# An antibody Fv at the surface of HmoA

The target is HmoA, a heme-degrading monooxygenase from Listeriaceae. Its site combines a helical stretch rich in lysine and arginine with nonpolar side chains from neighboring helices and strands.

Target sequence: MHIETVSIEFETENKEKMLQSVAHHREEMAEFEGFLGYEVWLKEGVRKSTVMNVSRWASKEQFTVWMKQHRDFHRKMKRTGGGGGSELVVTRQTGSYEMI

Starting Fv: VH: QVQLVQSGAEVKKPGSSVKVSCKASGGNFRTYVIHWVRQAPGQGLEWMGEIEVADDITDYNQRFKGRVTITADESTSTAYMELSSLRSEDTAVYYCAREDLGGDYYVIDIWGQGTLVTVSS VL: DIVMTQTPLSLSVTPGQPASISCRSSQSLSYGLWLRFLHWYLQKPGQSPQLLIYEASNRASGVPDRFSGSGSGTDFTLKISRVEAEDVGVYYCMQDHQYPFTFGQGTKLEIK

Co-folded model of the target and the binder:
């Protein structure tokens, strides 16, 4: 079982927007072959909060297919100049693991 | 191992054109995006444009105002960049570089050795 | 065009000491939860640029672990935990989020 994580630190006042974005990504992943589950862990602080997103996949290859689709979609948006220019300012850290 | 080998240095007169070649080996050229980046003496890097080989899709930096043409020939695994109406400020090293759409991530990761183009009267 | 601003433009470091280079973009380089379209390159004297860090924080193959990248949105940092003589050259950040792709001005790293 392959695990992909992303930890996102954000201003606590933006919690609602952050949780909406997380829910959207969960829905997108749920449609993919090999997706097994998604957990979100919240560490809430006074000014800064962190969400840890933990996605479970049958294999790394299946996660890679999902990521490639996201990169492909972004390539199309490069040409139009549109898309994600107004996102929350956040700090991200990613991780890849194999469950033993 | 993937390599990009460029054509040799050129000396050109103002108003002429130059065509630099970039031959790929060691991988699947069809899945490449070939980028062209130049560097004037003592200056930084400037992206000129790209070609997505499989679909023959190009994107150009509008700073060159149609003076740049990028092409690819799958039968020889070679990309080309032609710069027309040369000016003295076009004196630079011209790099080709690849991004592999067949890989796990999309980033320019392999660069050619560079081709010096000198424009002088 | 997305403007990429590096600081400092020149850096002189005693061997074994850390170094830090900042890159700020005029627009966010993030897409979704996972993607950051900021990359770092090193151009050693007389050489072509080489990829160091892709997608803000991932080391390219063969890059020593003393190199690390961080950041998101508009603010990104490259760190070298202990500078070695082979690290001299010009460091560039680069965005491929939006055409035309753009580089920072470069940061020249020298050994004291």
């Amino acid at each position: 079982m392959h695990i992909e994580t992303v930890s996102i630190e954000f201003e606590t006042e933006n919690k609602e927007k952050m949780l909406q974005s997380v829910a959207h990504h969960r829905e997108e992943m749920a449609e993919f072959e090999g997706f097994l589950g998604y957990e979100v862990w919240l560490k809430e602080g006074v000014r800064k909060s962190t969400v840890m997103n933990v996605s479970r996949w049958a294999s790394k290859e299946q996660f890679t297919v999902w990521m490639k689709q996201h990169r492909d979609f972004h390539r199309k948006m490069k040409r139009t100049g549109g898309g994600g220019g107004s996102e929350l300012v956040v700090t991200r850290q990613t991780g890849s693991y194999e469950m033993i | 191992q993937v390599q990009l080998v460029q054509s040799g240095a050129e000396v050109k007169k103002p108003g002429s054109s130059v065509k630099v070649s970039c031959k790929a080996s060691g991988g699947n050229f069809r899945t490449y995006v070939i980028h062209w980046v130049r560097q004037a003496p003592g200056q930084g890097l400037e992206w000129m444009g790209e070609i997505e080989v499989a679909d023959d899709i190009t994107d150009y930096n509008q700073r060159f105002k149609g003076r740049v043409t990028i092409t690819a020939d799958e039968s020889t695994s070679t990309a080309y960049m032609e710069l027309s109406s040369l000016r003295s400020e076009d004196t630079a090293v011209y790099y080709c570089a690849r991004e592999d759409l067949g890989g796990d991530y999309y980033v320019i990761d392999i660069w050619g050795q560079g081709t010096l183009v000198t424009v002088s009267s | 065009d997305i403007v990429m601003t590096q600081t400092p433009l020149s850096l002189s470091v005693t061997p074994g000491q850390p170094a830090s280079i900042s890159c700020r973009s005029s627009q966010s380089l993030s897409y979704g939860l996972w993607l950051r379209f900021l990359h770092w390159y090193l151009q050693k004297p007389g050489q072509s640029p080489q990829l160091l860090i892709y997608e803000a924080s991932n080391r390219a193959s063969g890059v020593p672990d003393r190199f690390s990248g961080s950041g998101s949105g508009t603010d990104f940092t490259l760190k070298i935990s202990r500078v070695e003589a082979e690290d001299v050259g010009v460091y560039y950040c680069m965005q491929d989020h939006q055409y035309p792709f753009t580089f920072g001005q470069g940061t020249k790293l020298e050994i004291k």

Residues are numbered sequentially along each chain. All structures and binding changes here come from a model's predictions, not from measurements. Each mutant is built on, and compared with, the best design so far, called the template.

## Around target H74

Q: What does light-chain F37→T + H97→S do to the starting design?

A: Predicted affinity increases, and this mutant becomes the template. Both old side chains rest against target H74, and light-chain H97 also hydrogen-bonds to it. The threonine makes no steady contact, and the serine only grazes the target. These losses do not explain the gain, which may come from a shift in pose that rearranges the heavy-chain salt bridges.

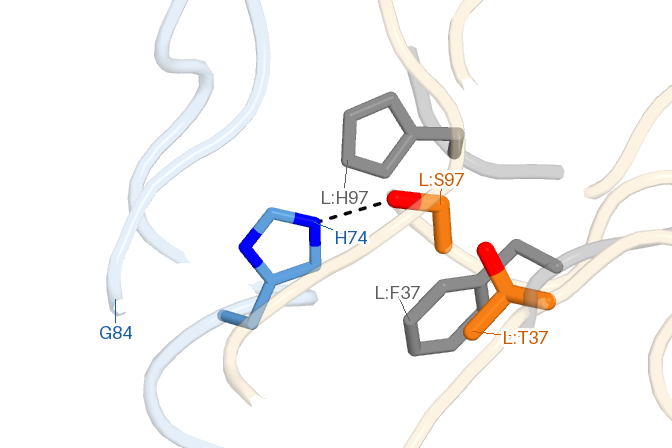
Light-chain F37→T + H97→S near target H74 and G84, with old side chains gray, new ones orange and target residues blue. The close-ups each come from a single predicted structure, whose polar contacts are dashed; the text counts only contacts that most of the models share.

Q: How does light-chain Y31→F + S97→H fare?

A: It ranks better, and both mutations carry forward. The tyrosine lies against target H70 and H74; phenylalanine also reaches F73 and M77, nonpolar neighbors that may prefer a ring without a hydroxyl. The restored histidine bonds through its backbone to target H74. The pose shifts again, and neither mutation can take sole credit.

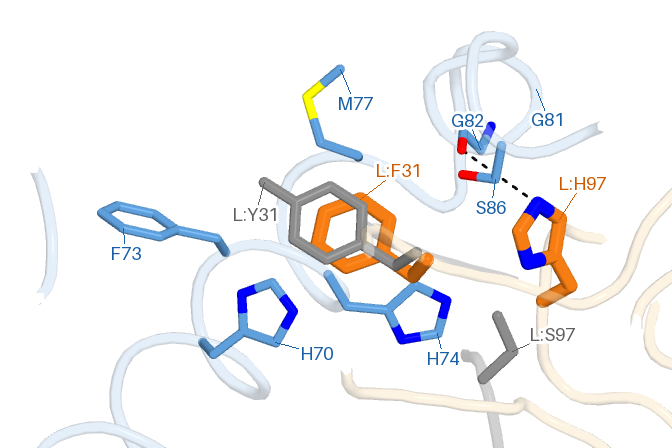
Light-chain Y31→F + S97→H with target H70, F73, H74 and M77.

## The basic helical face and its neighbors

Q: What follows from heavy-chain D59→Y + G102→I?

A: Predicted affinity decreases sharply, so the template stays. Tyrosine removes the charge that pairs with target R79, while isoleucine adds bulk where glycine brushes target K68. Either could hurt, but the model cannot place this mutant reliably, so its contacts are unknown.

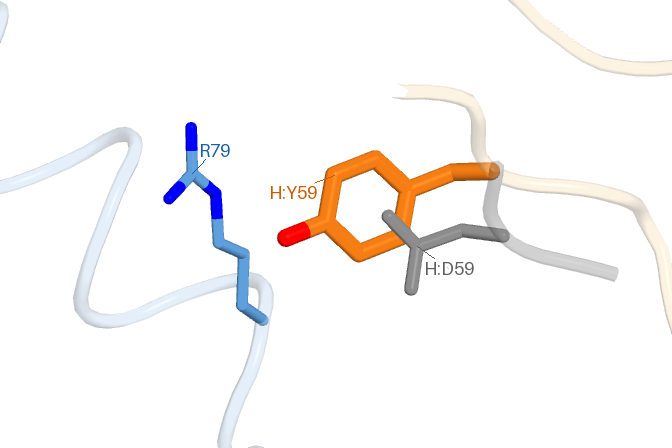
Heavy-chain D59→Y with target R79.

Q: What is the effect of light-chain F101→D?

A: The mutant is more likely to bind, by the model, and becomes the template. Phenylalanine merely leans on target K78, whereas aspartate forms a salt bridge with it. With no other mutation present, charge pairing is the likely reason.

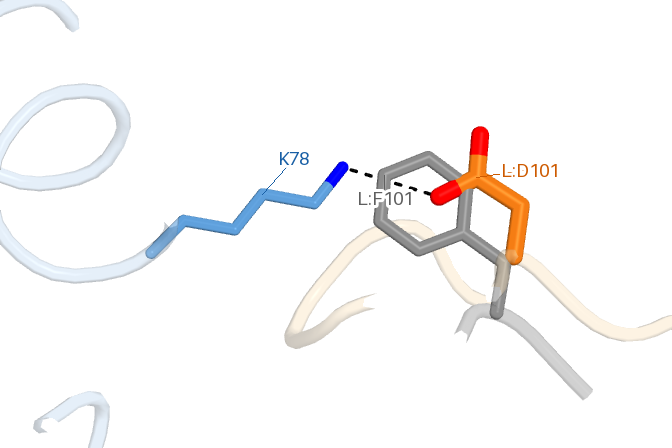
Light-chain F101→D with target K78.

Q: Where does heavy-chain V33→P + light-chain L35→W rank?

A: Far worse, and it is set aside. Proline makes closer contact with target R75 than valine does. Tryptophan keeps leucine's contact with target M67 but trades R71 and H74 for W66 and H70, and heavy-chain CDR3 loses backbone hydrogen bonds to target K68. The large ring may unsettle the fit, though proline could also be responsible.

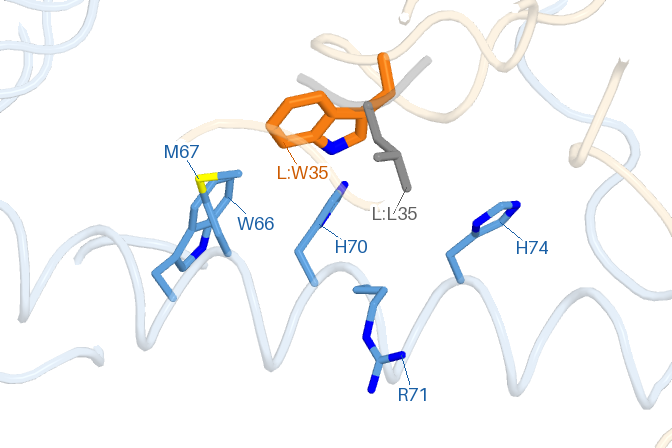
Light-chain L35→W among target W66, M67, H70, R71 and H74.

## The loops around target M67 and R71

Q: How does heavy-chain D104→E + Y105→T compare with the template?

A: Predicted affinity is about the same, and neither mutation is kept. Glutamate retains aspartate's backbone hydrogen bond to target R71 but no longer touches T64. Threonine hardly reaches target R71, where the tyrosine rests. The lost contacts appear dispensable.

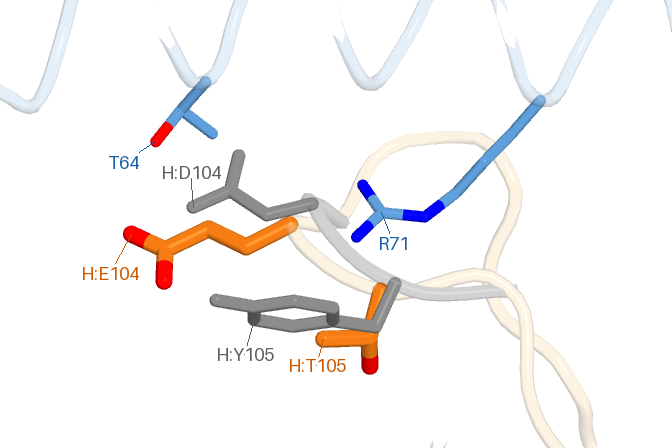
Heavy-chain D104→E + Y105→T with target T64 and R71.

Q: What happens with heavy-chain Y106→E + light-chain W34→F?

A: The mutant ranks worse and is dropped. Glutamate pairs with target K68, but puts a negative charge beside target D72, the tyrosine's hydrogen-bond partner. Phenylalanine keeps much of tryptophan's nonpolar contact, yet loses target E4, T5 and Y38 and a backbone bond to R92. Repulsion and the smaller ring may both contribute.

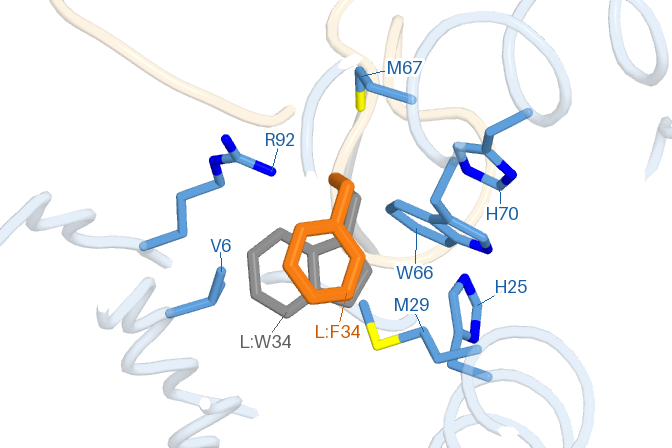
Light-chain W34→F among target V6, H25, M29, W66 and M67.

Q: What does heavy-chain Y105→T do alone?

A: The ranking is essentially unchanged, and the template stays. Contact with target R71 again dwindles, suggesting that this tyrosine adds little.

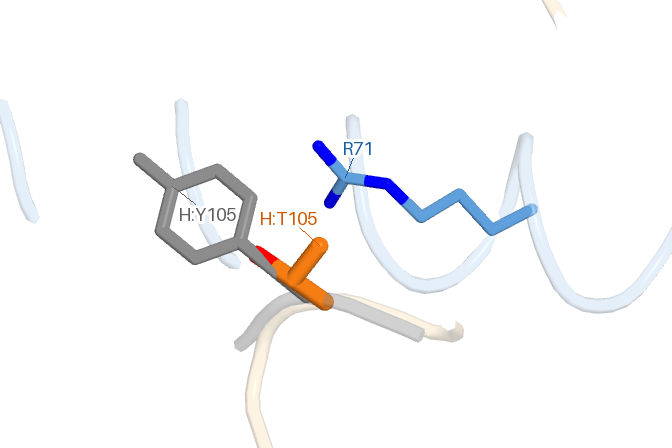
Heavy-chain Y105→T with target R71.

## Light-chain CDR1 and its surroundings

Q: How does the model judge light-chain S28→N + L35→Y?

A: As less likely to bind, so neither mutation is kept. Asparagine swaps serine's hydrogen bond to target E87 for one to the backbone of target S86. Tyrosine touches target M67, R71 and H74, just as leucine does. The contacts offer no clear explanation.

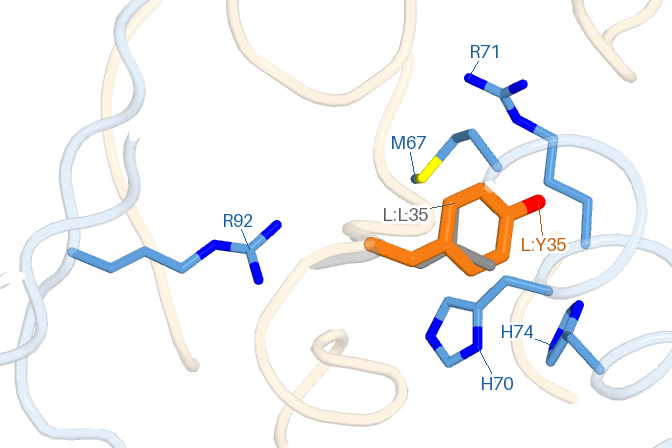
Light-chain L35→Y with target M67, H70, R71, H74 and R92.

Q: What comes of heavy-chain Y106→D + light-chain F31→M?

A: Predicted affinity decreases, leaving the template in place. Aspartate, like glutamate before it, bridges to target K68 but sits near the like-charged D72. Methionine holds on to target H74 but gives up the ring's contacts with target H70, F73 and M77. Either mutation could account for the drop.

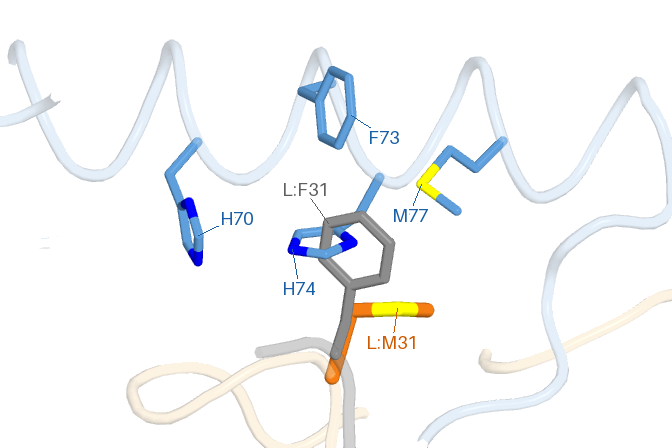
Light-chain F31→M with target H70, F73, H74 and M77.

Q: And light-chain F31→T by itself?

A: It ranks far worse and is discarded. Threonine also touches only target H74, and here the cost belongs to one mutation, which argues for an aromatic ring at this position. The contacts do not show why the methionine mutant suffers less.

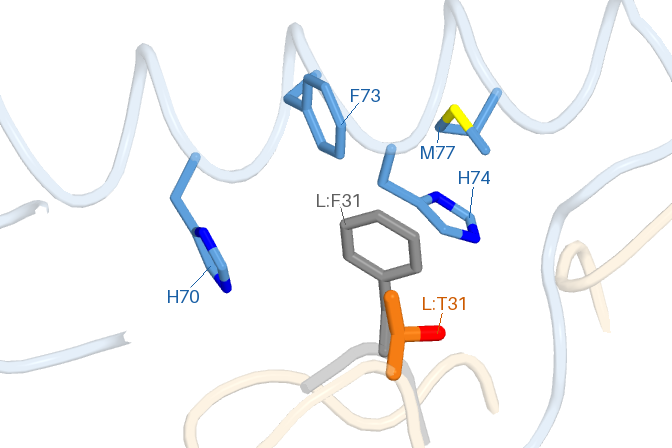
Light-chain F31→T with target H70, F73, H74 and M77.

## Near target R92

Q: What is the result of light-chain R36→E + H97→K?

A: Predicted affinity increases, and both mutations join the template. The old arginine places a positive charge beside target R92; glutamate makes a salt bridge there instead. Lysine preserves histidine's backbone bond to target H74. The charge reversal is a plausible explanation, but it is not tested alone.

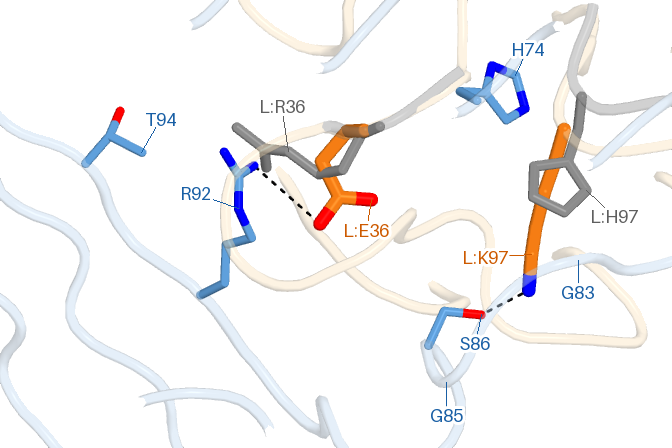
Light-chain R36→E + H97→K with target H74, S86 and R92.

Q: How does heavy-chain G102→V + light-chain S30→Y perform?

A: It is much less likely to bind, by the model, and is not kept. Valine has no steady contact where glycine skims target K68. Tyrosine exchanges serine's contact with target V89 for I8, V90 and R92. Heavy-chain L101 and G103 lose their backbone bonds to target K68, so added bulk at either mutated site may displace their loop.

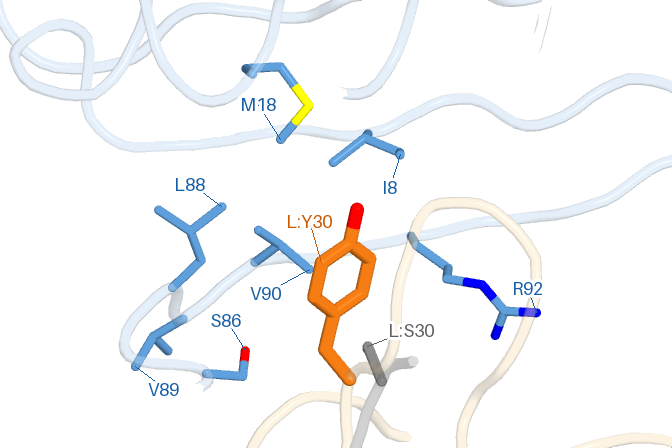
Light-chain S30→Y with target I8, V89, V90 and R92.

## The nonpolar pocket and the helical face

Q: What does light-chain W34→T + Y99→D do?

A: The mutant ranks worse, so the template holds. Aspartate gains a salt bridge to target K78 but loses tyrosine's contact with target R79. Of the pocket that surrounds the tryptophan, threonine reaches only target M67. Emptying that pocket probably outweighs the new charge pair, although the effects are not separated.

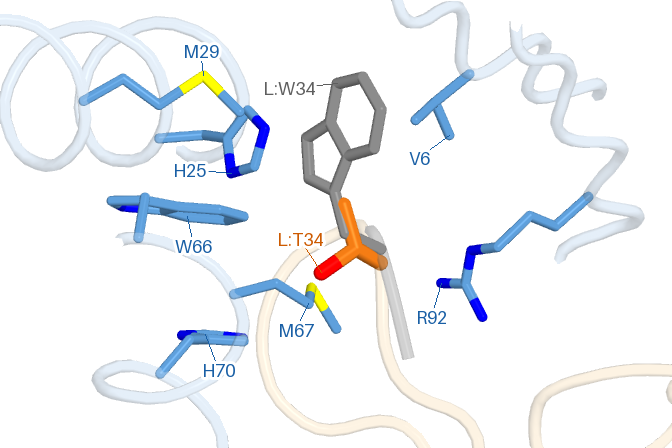
Light-chain W34→T among target V6, H25, M29, W66 and M67.

Q: Where does heavy-chain Y106→R + light-chain D96→Y land?

A: About level with the template, which is retained. Arginine gives up the ring's packing and forms a salt bridge with target D72, but lies near the positive target K68. The new light-chain tyrosine keeps the backbone bond to target K78 and adds contact with target H74. Gains and losses may cancel.

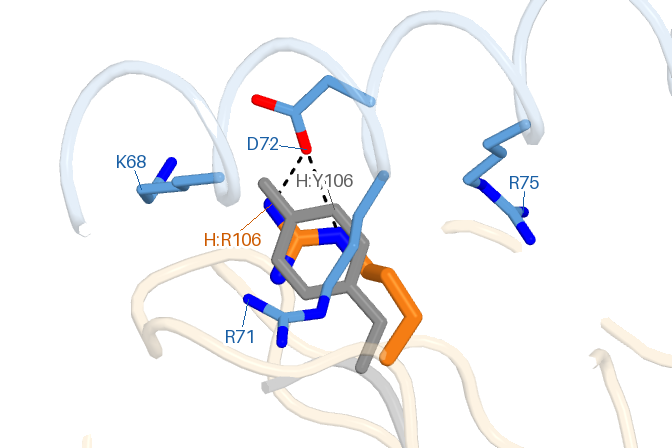
Heavy-chain Y106→R with target K68, R71, D72 and R75.

## The whole interface

The best design carries light-chain Y31→F + R36→E + F37→T + H97→K + F101→D, with the heavy chain unchanged. It ranks far better than the start, and its interface is predicted with confidence.

Its sequence: VH: QVQLVQSGAEVKKPGSSVKVSCKASGGNFRTYVIHWVRQAPGQGLEWMGEIEVADDITDYNQRFKGRVTITADESTSTAYMELSSLRSEDTAVYYCAREDLGGDYYVIDIWGQGTLVTVSS VL: DIVMTQTPLSLSVTPGQPASISCRSSQSLSFGLWLETLHWYLQKPGQSPQLLIYEASNRASGVPDRFSGSGSGTDFTLKISRVEAEDVGVYYCMQDKQYPDTFGQGTKLEIK

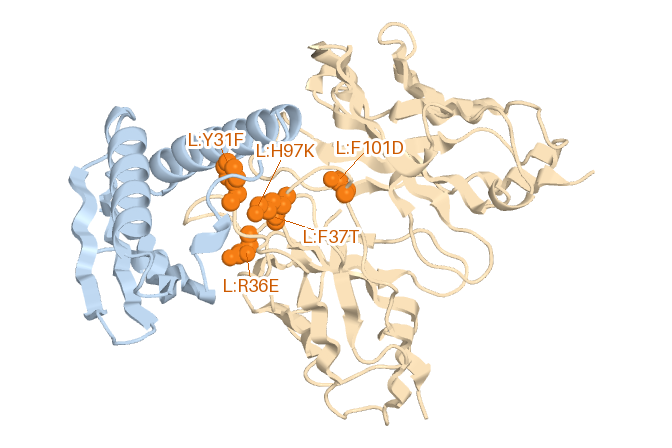
The whole complex, with the target pale blue, the binder pale orange and side chains that differ from the start as orange spheres.

The predictions favor acidic side chains facing the target's positive charges: light-chain D101 at target K78, light-chain E36 at target R92, light-chain E55 at target R71, and heavy-chain E50, E52 and E99 around target R75. Heavy-chain position 106 is an exception, probably because target D72 is close. Tyrosine suits it, arginine appears tolerated, and both mutants with an acid there rank worse.

They also favor a nonpolar light-chain anchor: phenylalanine at 31 against target F73 and M77, leucines at 33 and 35, and tryptophan at 34 in the pocket lined by target V6, M29, F63, W66 and M67. Heavy-chain positions 104 and 105 seem more forgiving.

The clearest thing to avoid is trading the ring at light-chain 31 for a small polar side chain. On the weaker evidence of paired mutations, the predictions also disfavor shrinking light-chain W34, aromatic bulk at light-chain 35, a positive charge at light-chain 36, and branched side chains in place of heavy-chain G102.